Engineer: The target is a response regulatory domain-containing protein from unclassified Gemmatimonadota, possibly just one domain of it: MGKRVLLVTADLLFRSKLAAVVAAAGGEVTRDEATCDLAVLELPGPAADRVGELVRRRVPVLAFGSHVRPEALRAAREAGATAVPNSQVETRLRELLNG

The starting binder is a nanobody: QVQLVETGGGLVQAGGSLRLSCATSGFTFKPVLMGWYRQAPGKERELVASIALLGGTLYADSVKGRFTISRDNAKNTISLEMNSLKPDDTAVYYCNIRLLGGESRDNWGQGTQVTVSS

Backbone model:
Amino acid sequence: MGKRVLLVTADLLFRSKLAAVVAAAGGEVTRDEATCDLAVLELPGPAADRVGELVRRRVPVLAFGSHVRPEALRAAREAGATAVPNSQVETRLRELLNG
Amino acid sequence: QVQLVETGGGLVQAGGSLRLSCATSGFTFKPVLMGWYRQAPGKERELVASIALLGGTLYADSVKGRFTISRDNAKNTISLEMNSLKPDDTAVYYCNIRLLGGESRDNWGQGTQVTVSS
């Protein structure tokens, strides 16, 4: 317990799938950026500007987005996130939560 | 029971190189973040470099291009390769790991002194 995951996505299928991964790992999804242990962020989106601050607070960030728009993924990586295509986000989240 | 042991510090002339290593143990799941921090006399501890479990890295602006962080998840070690050292890099360097969940989220080593003479 204590795996609080900030999950920011507008896509209902991603939200459902990723929330299930979090629950299966014994974690919980939170809306509270200030207390999360891990952030999972859809790109592009409103949370993209928050990657730098989360990283400076030592919150690991998994960002995901379309591989056909690589600029957002690259910018997130430069800010310190792990950024992956949409197809990889579920697998990578499992890796983070289960080490 | 988490343990972090730094090695590789010492005295080096400006322009030289050092490689710091940190052996970590005592956790069940691999740390989600590992990193190196440093503290010079009279200054606050600052991030030097961090590396995430999935490979994302972050460097302080003052060390970009000169320092390289790496982690070996099979051996549970992190390393900091420091090149083109400057007197301003003189500090005690601390290894850190961050674990997901639990009461001991952040864990710190005892530190290793790096001294760069001009």
């Amino acid at each position: 317990m204590g795996k609080r995951v900030l999950l920011v996505t507008a896509d209902l299928l991603f939200r459902s799938k990723l929330a299930a991964v979090v629950a299966a790992a014994g974690g919980e999804v939170t809306r509270d950026e200030a207390t999360c242990d891990l952030a999972v962020l859809e790109l592009p989106g409103p949370a993209a500007d928050r990657v730098g601050e989360l990283v400076r607070r030592r919150v690991p960030v998994l960002a995901f987005g379309s591989h056909v728009r690589p600029e957002a993924l690259r910018a997130a990586r430069e800010a310190g996130a792990t950024a992956v295509p949409n197809s990889q986000v579920e697998t990578r989240l499992r890796e983070l939560l289960n080490g | 029971q988490v343990q972090l042991v730094e090695t590789g510090g010492g005295l080096v002339q400006a322009g030289g190189s050092l490689r710091l290593s940190c052996a970590t143990s005592g956790f069940t799941f691999k740390p989600v973040l590992m990193g190196w921090y440093r503290q010079a006399p009279g200054k606050e501890r600052e991030l030097v470099a961090s590396i995430a479990l999935l490979g994302g890295t972050l460097y302080a602006d003052s060390v970009k291009g000169r320092f390289t962080i790496s982690r070996d998840n099979a051996k549970n070690t992190i390393s900091l390769e420091m090149n083109s050292l400057k007197p301003d890099d003189t500090a005690v360097y601390y290894c850190n790991i961050r674990l997901l969940g639990g009461e001991s989220r952040d864990n710190w080593g005892q530190g290793t002194q790096v001294t760069v003479s001009s």

Where do they meet?

Analyst: All structures and binding changes here come from computer modelling, not measurement. Numbering runs sequentially along each chain, not by an antibody scheme. The binder's CDR1 lies against target Arg58, Pro60 and Asn98. CDR2 reaches target Val55, strand residue Thr82 and the helix bearing Arg92, Glu95 and Leu96. CDR3 meets target Arg58, Asp37 and Leu97.

Engineer: Binder Leu54, in CDR2, rests against target Thr82, Arg92, Glu95 and Leu96. Does Leu54 to Ile impair binding?

Analyst: No, predicted binding is left intact. Isoleucine touches the same residues, so moving the branch on an equally large hydrophobic side chain seems to matter little. The starting design remains the running best.

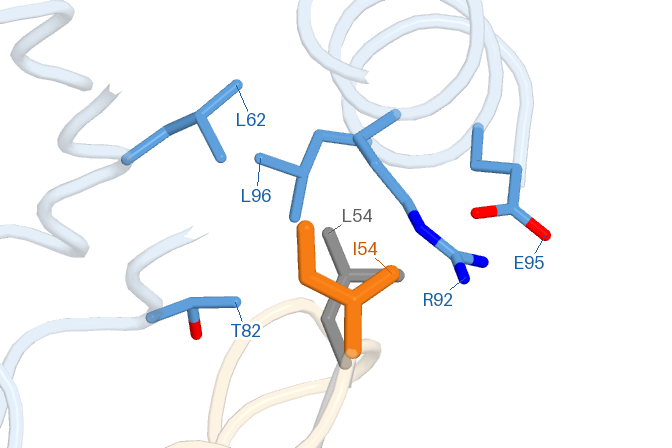
Leu54 to Ile beside target Thr82, Arg92, Glu95 and Leu96, with the old side chain gray, the new one orange and target residues blue. In every panel, a dashed line is a polar contact in that particular model; a bond that most other predictions lack is treated as absent in the text.

Engineer: Binder Asn96, in CDR3, only grazes target Arg58. Would the Asn96 to Ser mutant be preferred over the running best?

Analyst: No, neither is predicted to bind better. Serine hydrogen-bonds to Arg58, while contacts elsewhere come and go. A neutral hydrogen bond may gain little when water offers the same, and leucine and asparagine stay at 54 and 96.

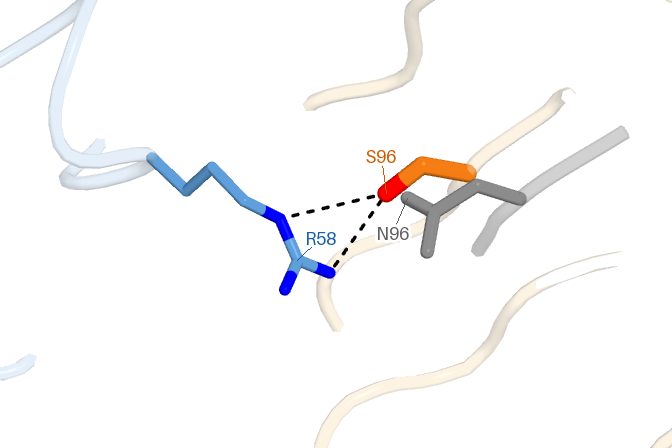
Asn96 to Ser beside target Arg58.

Engineer: What would you anticipate from Asn96 to Asp, at that same light contact with target Arg58?

Analyst: A predicted improvement. Aspartate forms a salt bridge with Arg58, and contacts shift elsewhere, with binder Leu33 gaining target Val55 and binder Leu54 losing target Glu95 and Leu96. Since serine's hydrogen bond brings no net gain, the negative charge is probably what helps. This mutant becomes the running best.

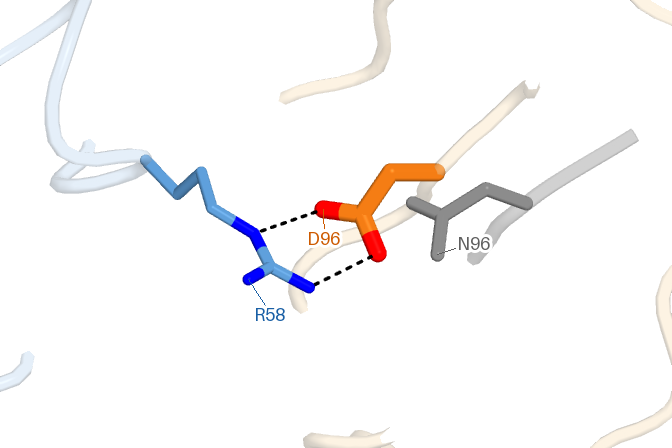
Asn96 to Asp beside target Arg58.

Engineer: Binder Gly56, in CDR2, brushes target Arg77, Gly80 and Ala81. Is the Gly56 to Val mutant going to bind worse?

Analyst: Yes, far worse in the prediction, and no reliable bound arrangement emerges. That leaves no new contacts to read. Glycine may allow a close approach or a backbone turn that valine cannot manage, so it stays.

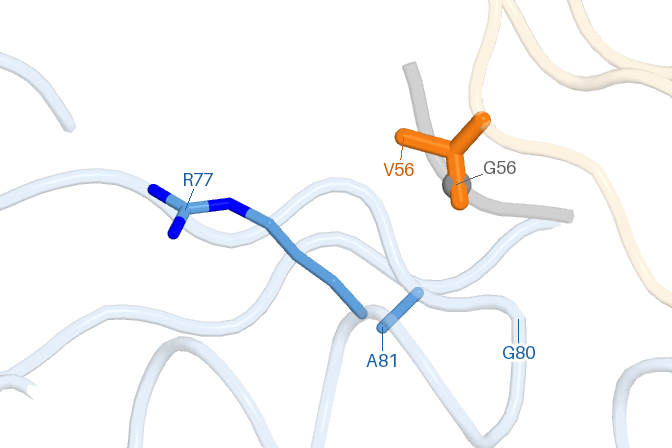
Gly56 to Val near target Arg77, Gly80 and Ala81.

Engineer: Binder Ala52, also in CDR2, makes faint contact with target Gly80, Ala81 and Thr82. How does Ala52 to Val compare with the running best?

Analyst: It is expected to bind much more weakly, and its placement on the target is uncertain. There may be no room for two extra methyl groups, since a light contact need not mean empty space. Alanine stays.

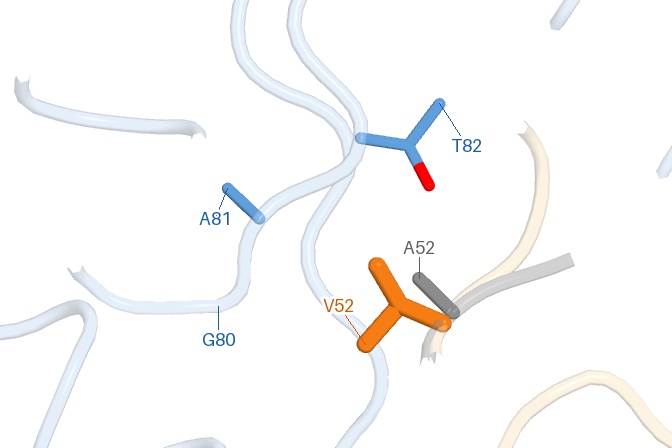
Ala52 to Val near target Gly80, Ala81 and Thr82.

Engineer: In the running best, binder Leu54 leans on just target Thr82 and Arg92. Tell me whether Leu54 to Phe leaves binding better or worse.

Analyst: Better, as modelled. Phenylalanine keeps both contacts and also reaches target Glu95 and Leu96. Its broad ring plausibly covers the leucine and the nonpolar stems of the charged residues more fully than leucine or isoleucine can. Phe54 joins Asp96 in the running best.

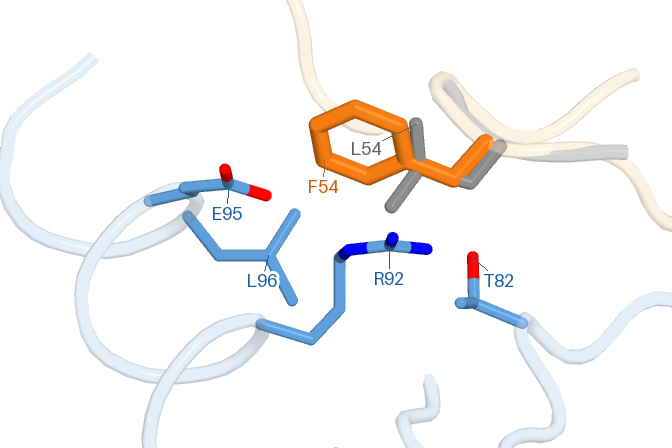
Leu54 to Phe against target Thr82, Arg92, Glu95 and Leu96.

Engineer: Binder Leu58, in CDR2, nestles against target Gly52, Val55, Arg56 and Ala79. Does Leu58 to Met impair binding?

Analyst: Yes, predicted binding is impaired. Methionine touches the same residues, so the contacts alone don't explain the decline. Compact, branched leucine may fit these helical surfaces more snugly than a flexible chain, and it is retained.

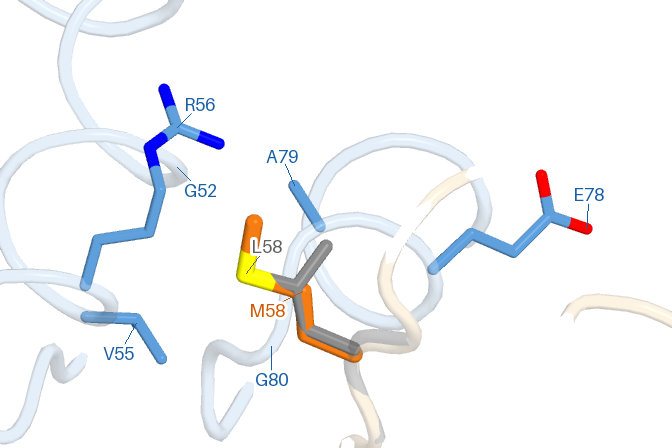
Leu58 to Met among target Gly52, Val55, Arg56 and Ala79.

Engineer: Binder Arg98, in CDR3, lies against target Arg58, bringing two positive charges close together. Would Arg98 to Gln be preferred?

Analyst: No, the two are computed to bind about equally. Glutamine keeps the packing without the like charge, and binder Arg105 gains a backbone hydrogen bond to target Arg58. Perhaps the repulsion costs little, or the shorter side chain offsets the relief. The running best keeps arginine.

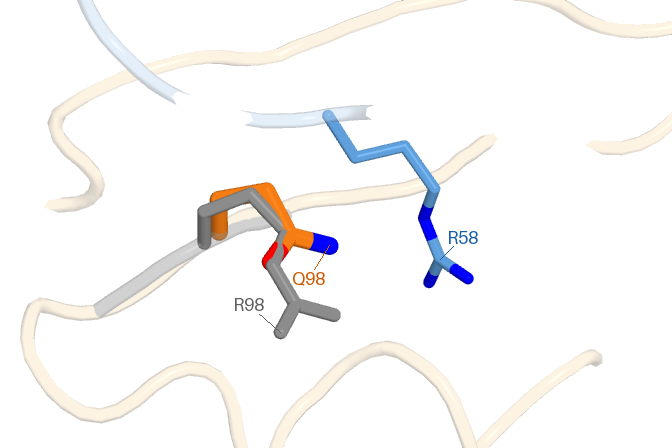
Arg98 to Gln beside target Arg58.

Engineer: Binder Leu100, in CDR3, sits against target Asp37, Leu38, Leu96 and Leu97. What outcome would you anticipate for Leu100 to Arg?

Analyst: A steep predicted decline, with no trustworthy model of the complex. Although Asp37 offers an opposite charge, the other neighbours are leucines, and a long, charged side chain probably suits that greasy recess poorly. Leu100 stays.

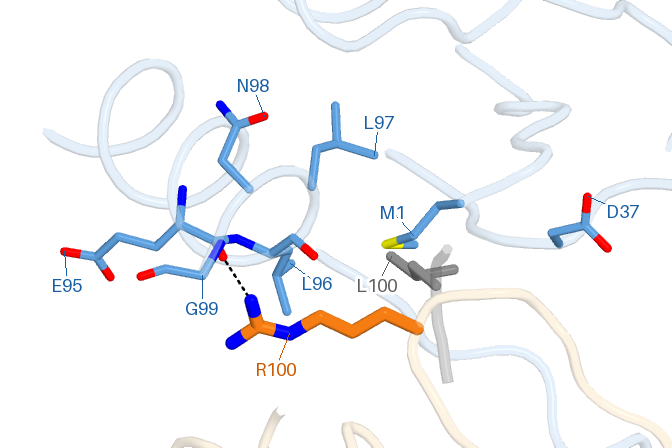
Leu100 to Arg near target Asp37, Leu96 and Leu97.

Engineer: Binder Phe54 covers target Thr82, Arg92, Glu95 and Leu96. Is Phe54 to Thr going to bind worse?

Analyst: Yes, worse by prediction. Threonine touches only Thr82, and the backbone hydrogen bond between binder Thr57 and target Gly80 disappears. A small polar side chain apparently cannot span the gap from strand to helix, so phenylalanine remains.

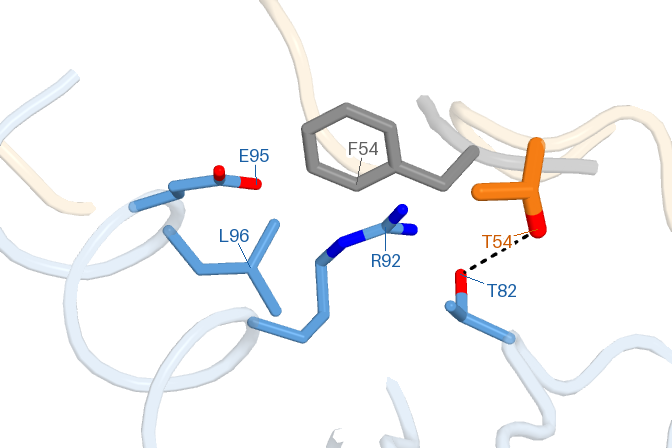
Phe54 to Thr beside target Thr82, Arg92, Glu95 and Leu96.

Engineer: Binder Arg98 still presses against the like-charged target Arg58. Describe how Arg98 to Ser binds compared with the running best.

Analyst: More weakly, according to the model. Serine hardly reaches Arg58. Glutamine and serine both remove the charge, but only glutamine preserves the packing and the predicted binding, which suggests that length matters more than charge here. Arginine is kept.

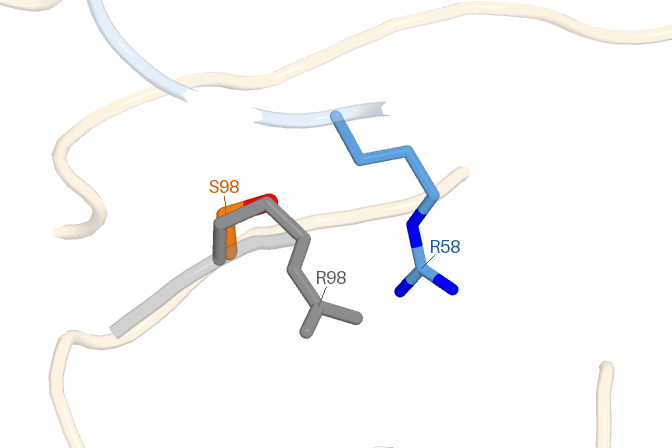
Arg98 to Ser beside target Arg58.

Engineer: Binder Gly101, in CDR3, skims target Met1, Gly2 and Lys3. Does Gly101 to Arg leave binding better or worse?

Analyst: The prediction is better. Arginine lies along target Leu97 and Asn98 and hydrogen-bonds to the Asn98 backbone. Binder Gly102 and Asp106 also gain backbone hydrogen bonds, to target Lys3 and Arg58 respectively. A long side chain seems to reach a helix end that glycine leaves unused. Arg101 joins Phe54 and Asp96 in the running best.

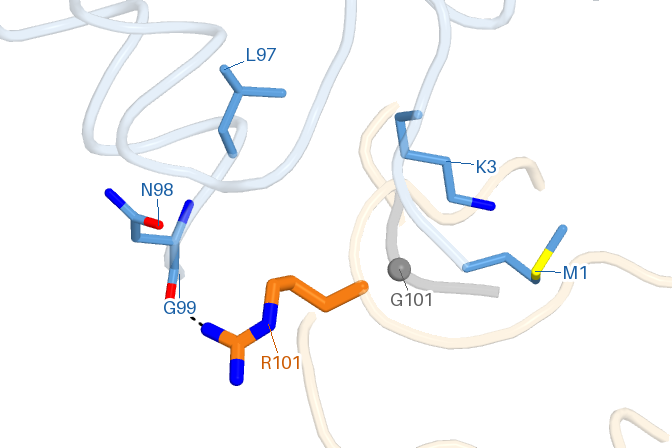
Gly101 to Arg near target Met1, Lys3, Leu97 and Asn98.

Engineer: Binder Val32, in CDR1, touches target Pro60 and Leu96. Does Val32 to Ala impair binding?

Analyst: No, binding is expected to hold. Alanine keeps Pro60 but loses Leu96, and a little contact is lost in CDR3. Valine's extra reach appears to contribute little, though with no gain from alanine it stays.

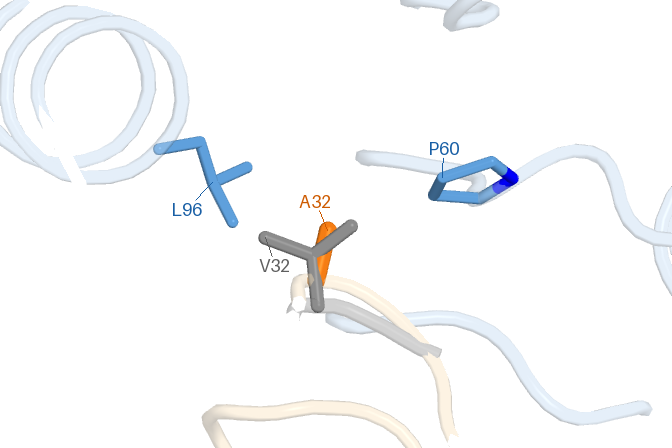
Val32 to Ala beside target Pro60 and Leu96.

Engineer: Binder Arg101 contacts target Leu97 and Asn98, including that backbone hydrogen bond. Would Arg101 to Lys be preferred?

Analyst: No, the model rates them about level. Lysine still lies against Asn98 but lacks the hydrogen bond and the Leu97 contact, while binder Phe29 gains target Gly99. The advantage over glycine may therefore come from a long, positive side chain more than from that particular bond. Arg101 remains.

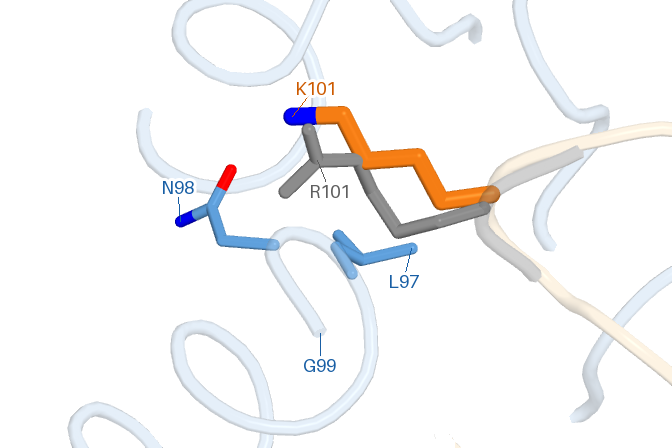
Arg101 to Lys near target Leu97, Asn98 and Gly99.

Engineer: What would you anticipate from Leu58 to Phe, where the binder's leucine meets target Gly52, Val55, Arg56 and Ala79?

Analyst: A decline in predicted binding. Of those neighbours, phenylalanine keeps only Ala79, and new contacts nearby evidently don't compensate. Taken with methionine, this points to a spot that favors leucine's shape over hydrophobicity alone. Leucine stays.

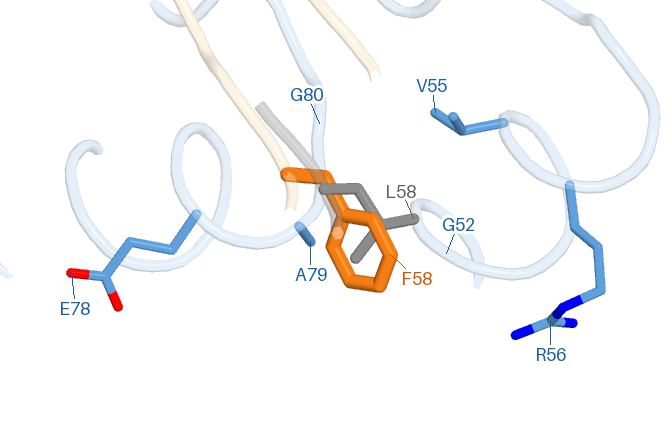
Leu58 to Phe among target Gly52, Val55, Arg56 and Ala79.

Engineer: Binder Leu100 now contacts target Asp37, Leu38 and Leu96. Is Leu100 to Phe going to bind worse?

Analyst: Yes, it is predicted to be much worse. The ring keeps Leu38 but otherwise shifts to target Lys3, Val5 and Leu97, and binder Arg101 and Gly102 lose their backbone hydrogen bonds. The extra bulk probably displaces CDR3. Like arginine, phenylalanine may be too large here, and Leu100 is retained.

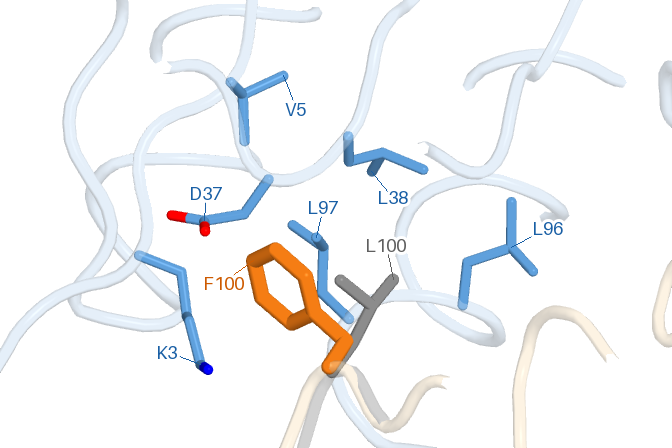
Leu100 to Phe among target Lys3, Val5, Asp37, Leu38, Leu96 and Leu97.

Engineer: Binder Phe29, in CDR1, is in slight contact with target Asn98 and Gly99. How does Phe29 to Tyr compare with the running best?

Analyst: Its computed binding is weaker. Tyrosine's own contacts are just as slight and offer no explanation. Elsewhere, binder Asp106 gains a salt bridge to target Arg58, but binder Leu33, Arg98 and Arg101 each lose some packing, so the effect may be indirect. Phenylalanine stays.

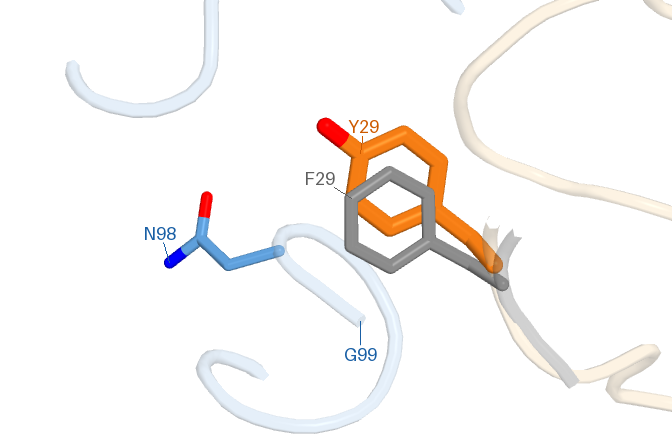
Phe29 to Tyr near target Asn98 and Gly99.

Engineer: Binder Gly56 still sits lightly against target Arg77, Gly80 and Ala81. Tell me whether Gly56 to Tyr leaves binding better or worse.

Analyst: Far worse, as predicted. Tyrosine lands on target Thr82 and the binder shifts, with its Leu53 meeting target Pro60 and Leu62 and its Thr57 losing a backbone hydrogen bond to target Arg77. Together with valine, this suggests that CDR2 cannot seat itself as before with a bulky residue here. Glycine stays.

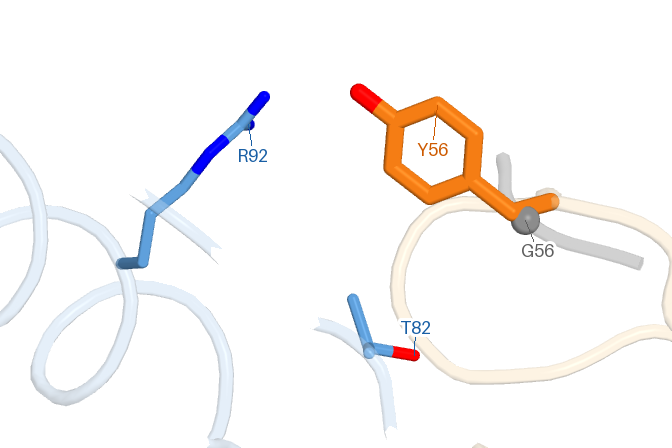
Gly56 to Tyr near target Thr82 and Arg92, with the old binder laid onto the new pose.

Engineer: Which design comes out best overall?

Analyst: The one carrying Leu54 to Phe, Asn96 to Asp and Gly101 to Arg. It is predicted to bind far better than the start, with a confidently modelled interface, and its sequence is: QVQLVETGGGLVQAGGSLRLSCATSGFTFKPVLMGWYRQAPGKERELVASIALFGGTLYADSVKGRFTISRDNAKNTISLEMNSLKPDDTAVYYCDIRLLRGESRDNWGQGTQVTVSS

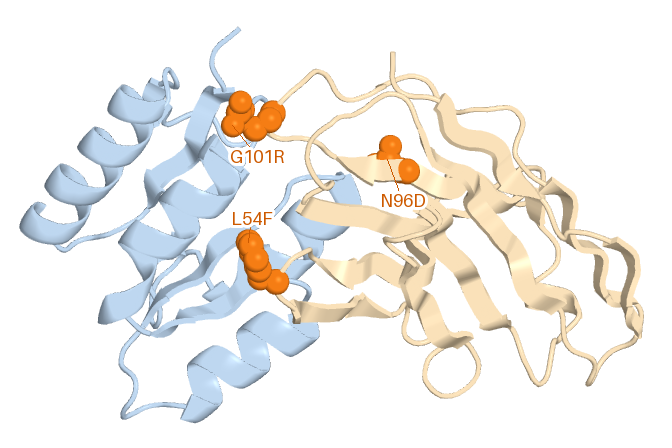
The whole final complex, with the target pale blue, the binder pale orange and the side chains that differ from the start as orange spheres.

Engineer: So what does this target want from a binder?

Analyst: Around target Arg58, the predictions favor a negative charge at binder position 96 and a side chain long enough to pack at 98, either arginine or glutamine. They favor an aromatic ring at binder 54, spanning target Thr82 and the helix from Arg92 to Leu96, and a long, positive residue at binder 101, reaching target Asn98. Two hydrophobic spots prefer leucine over the alternatives tried: binder 58 against target Val55 and Ala79, and binder 100 against target Leu38 and Leu96. Binder 32 tolerates either valine or alanine.

The predictions argue most strongly against enlarging binder Ala52 or Gly56, near target Gly80 and Ala81, and against arginine or phenylalanine at binder 100. Less severely, they disfavor short polar residues at binder 54 and 98, methionine or phenylalanine at 58, and tyrosine at 29.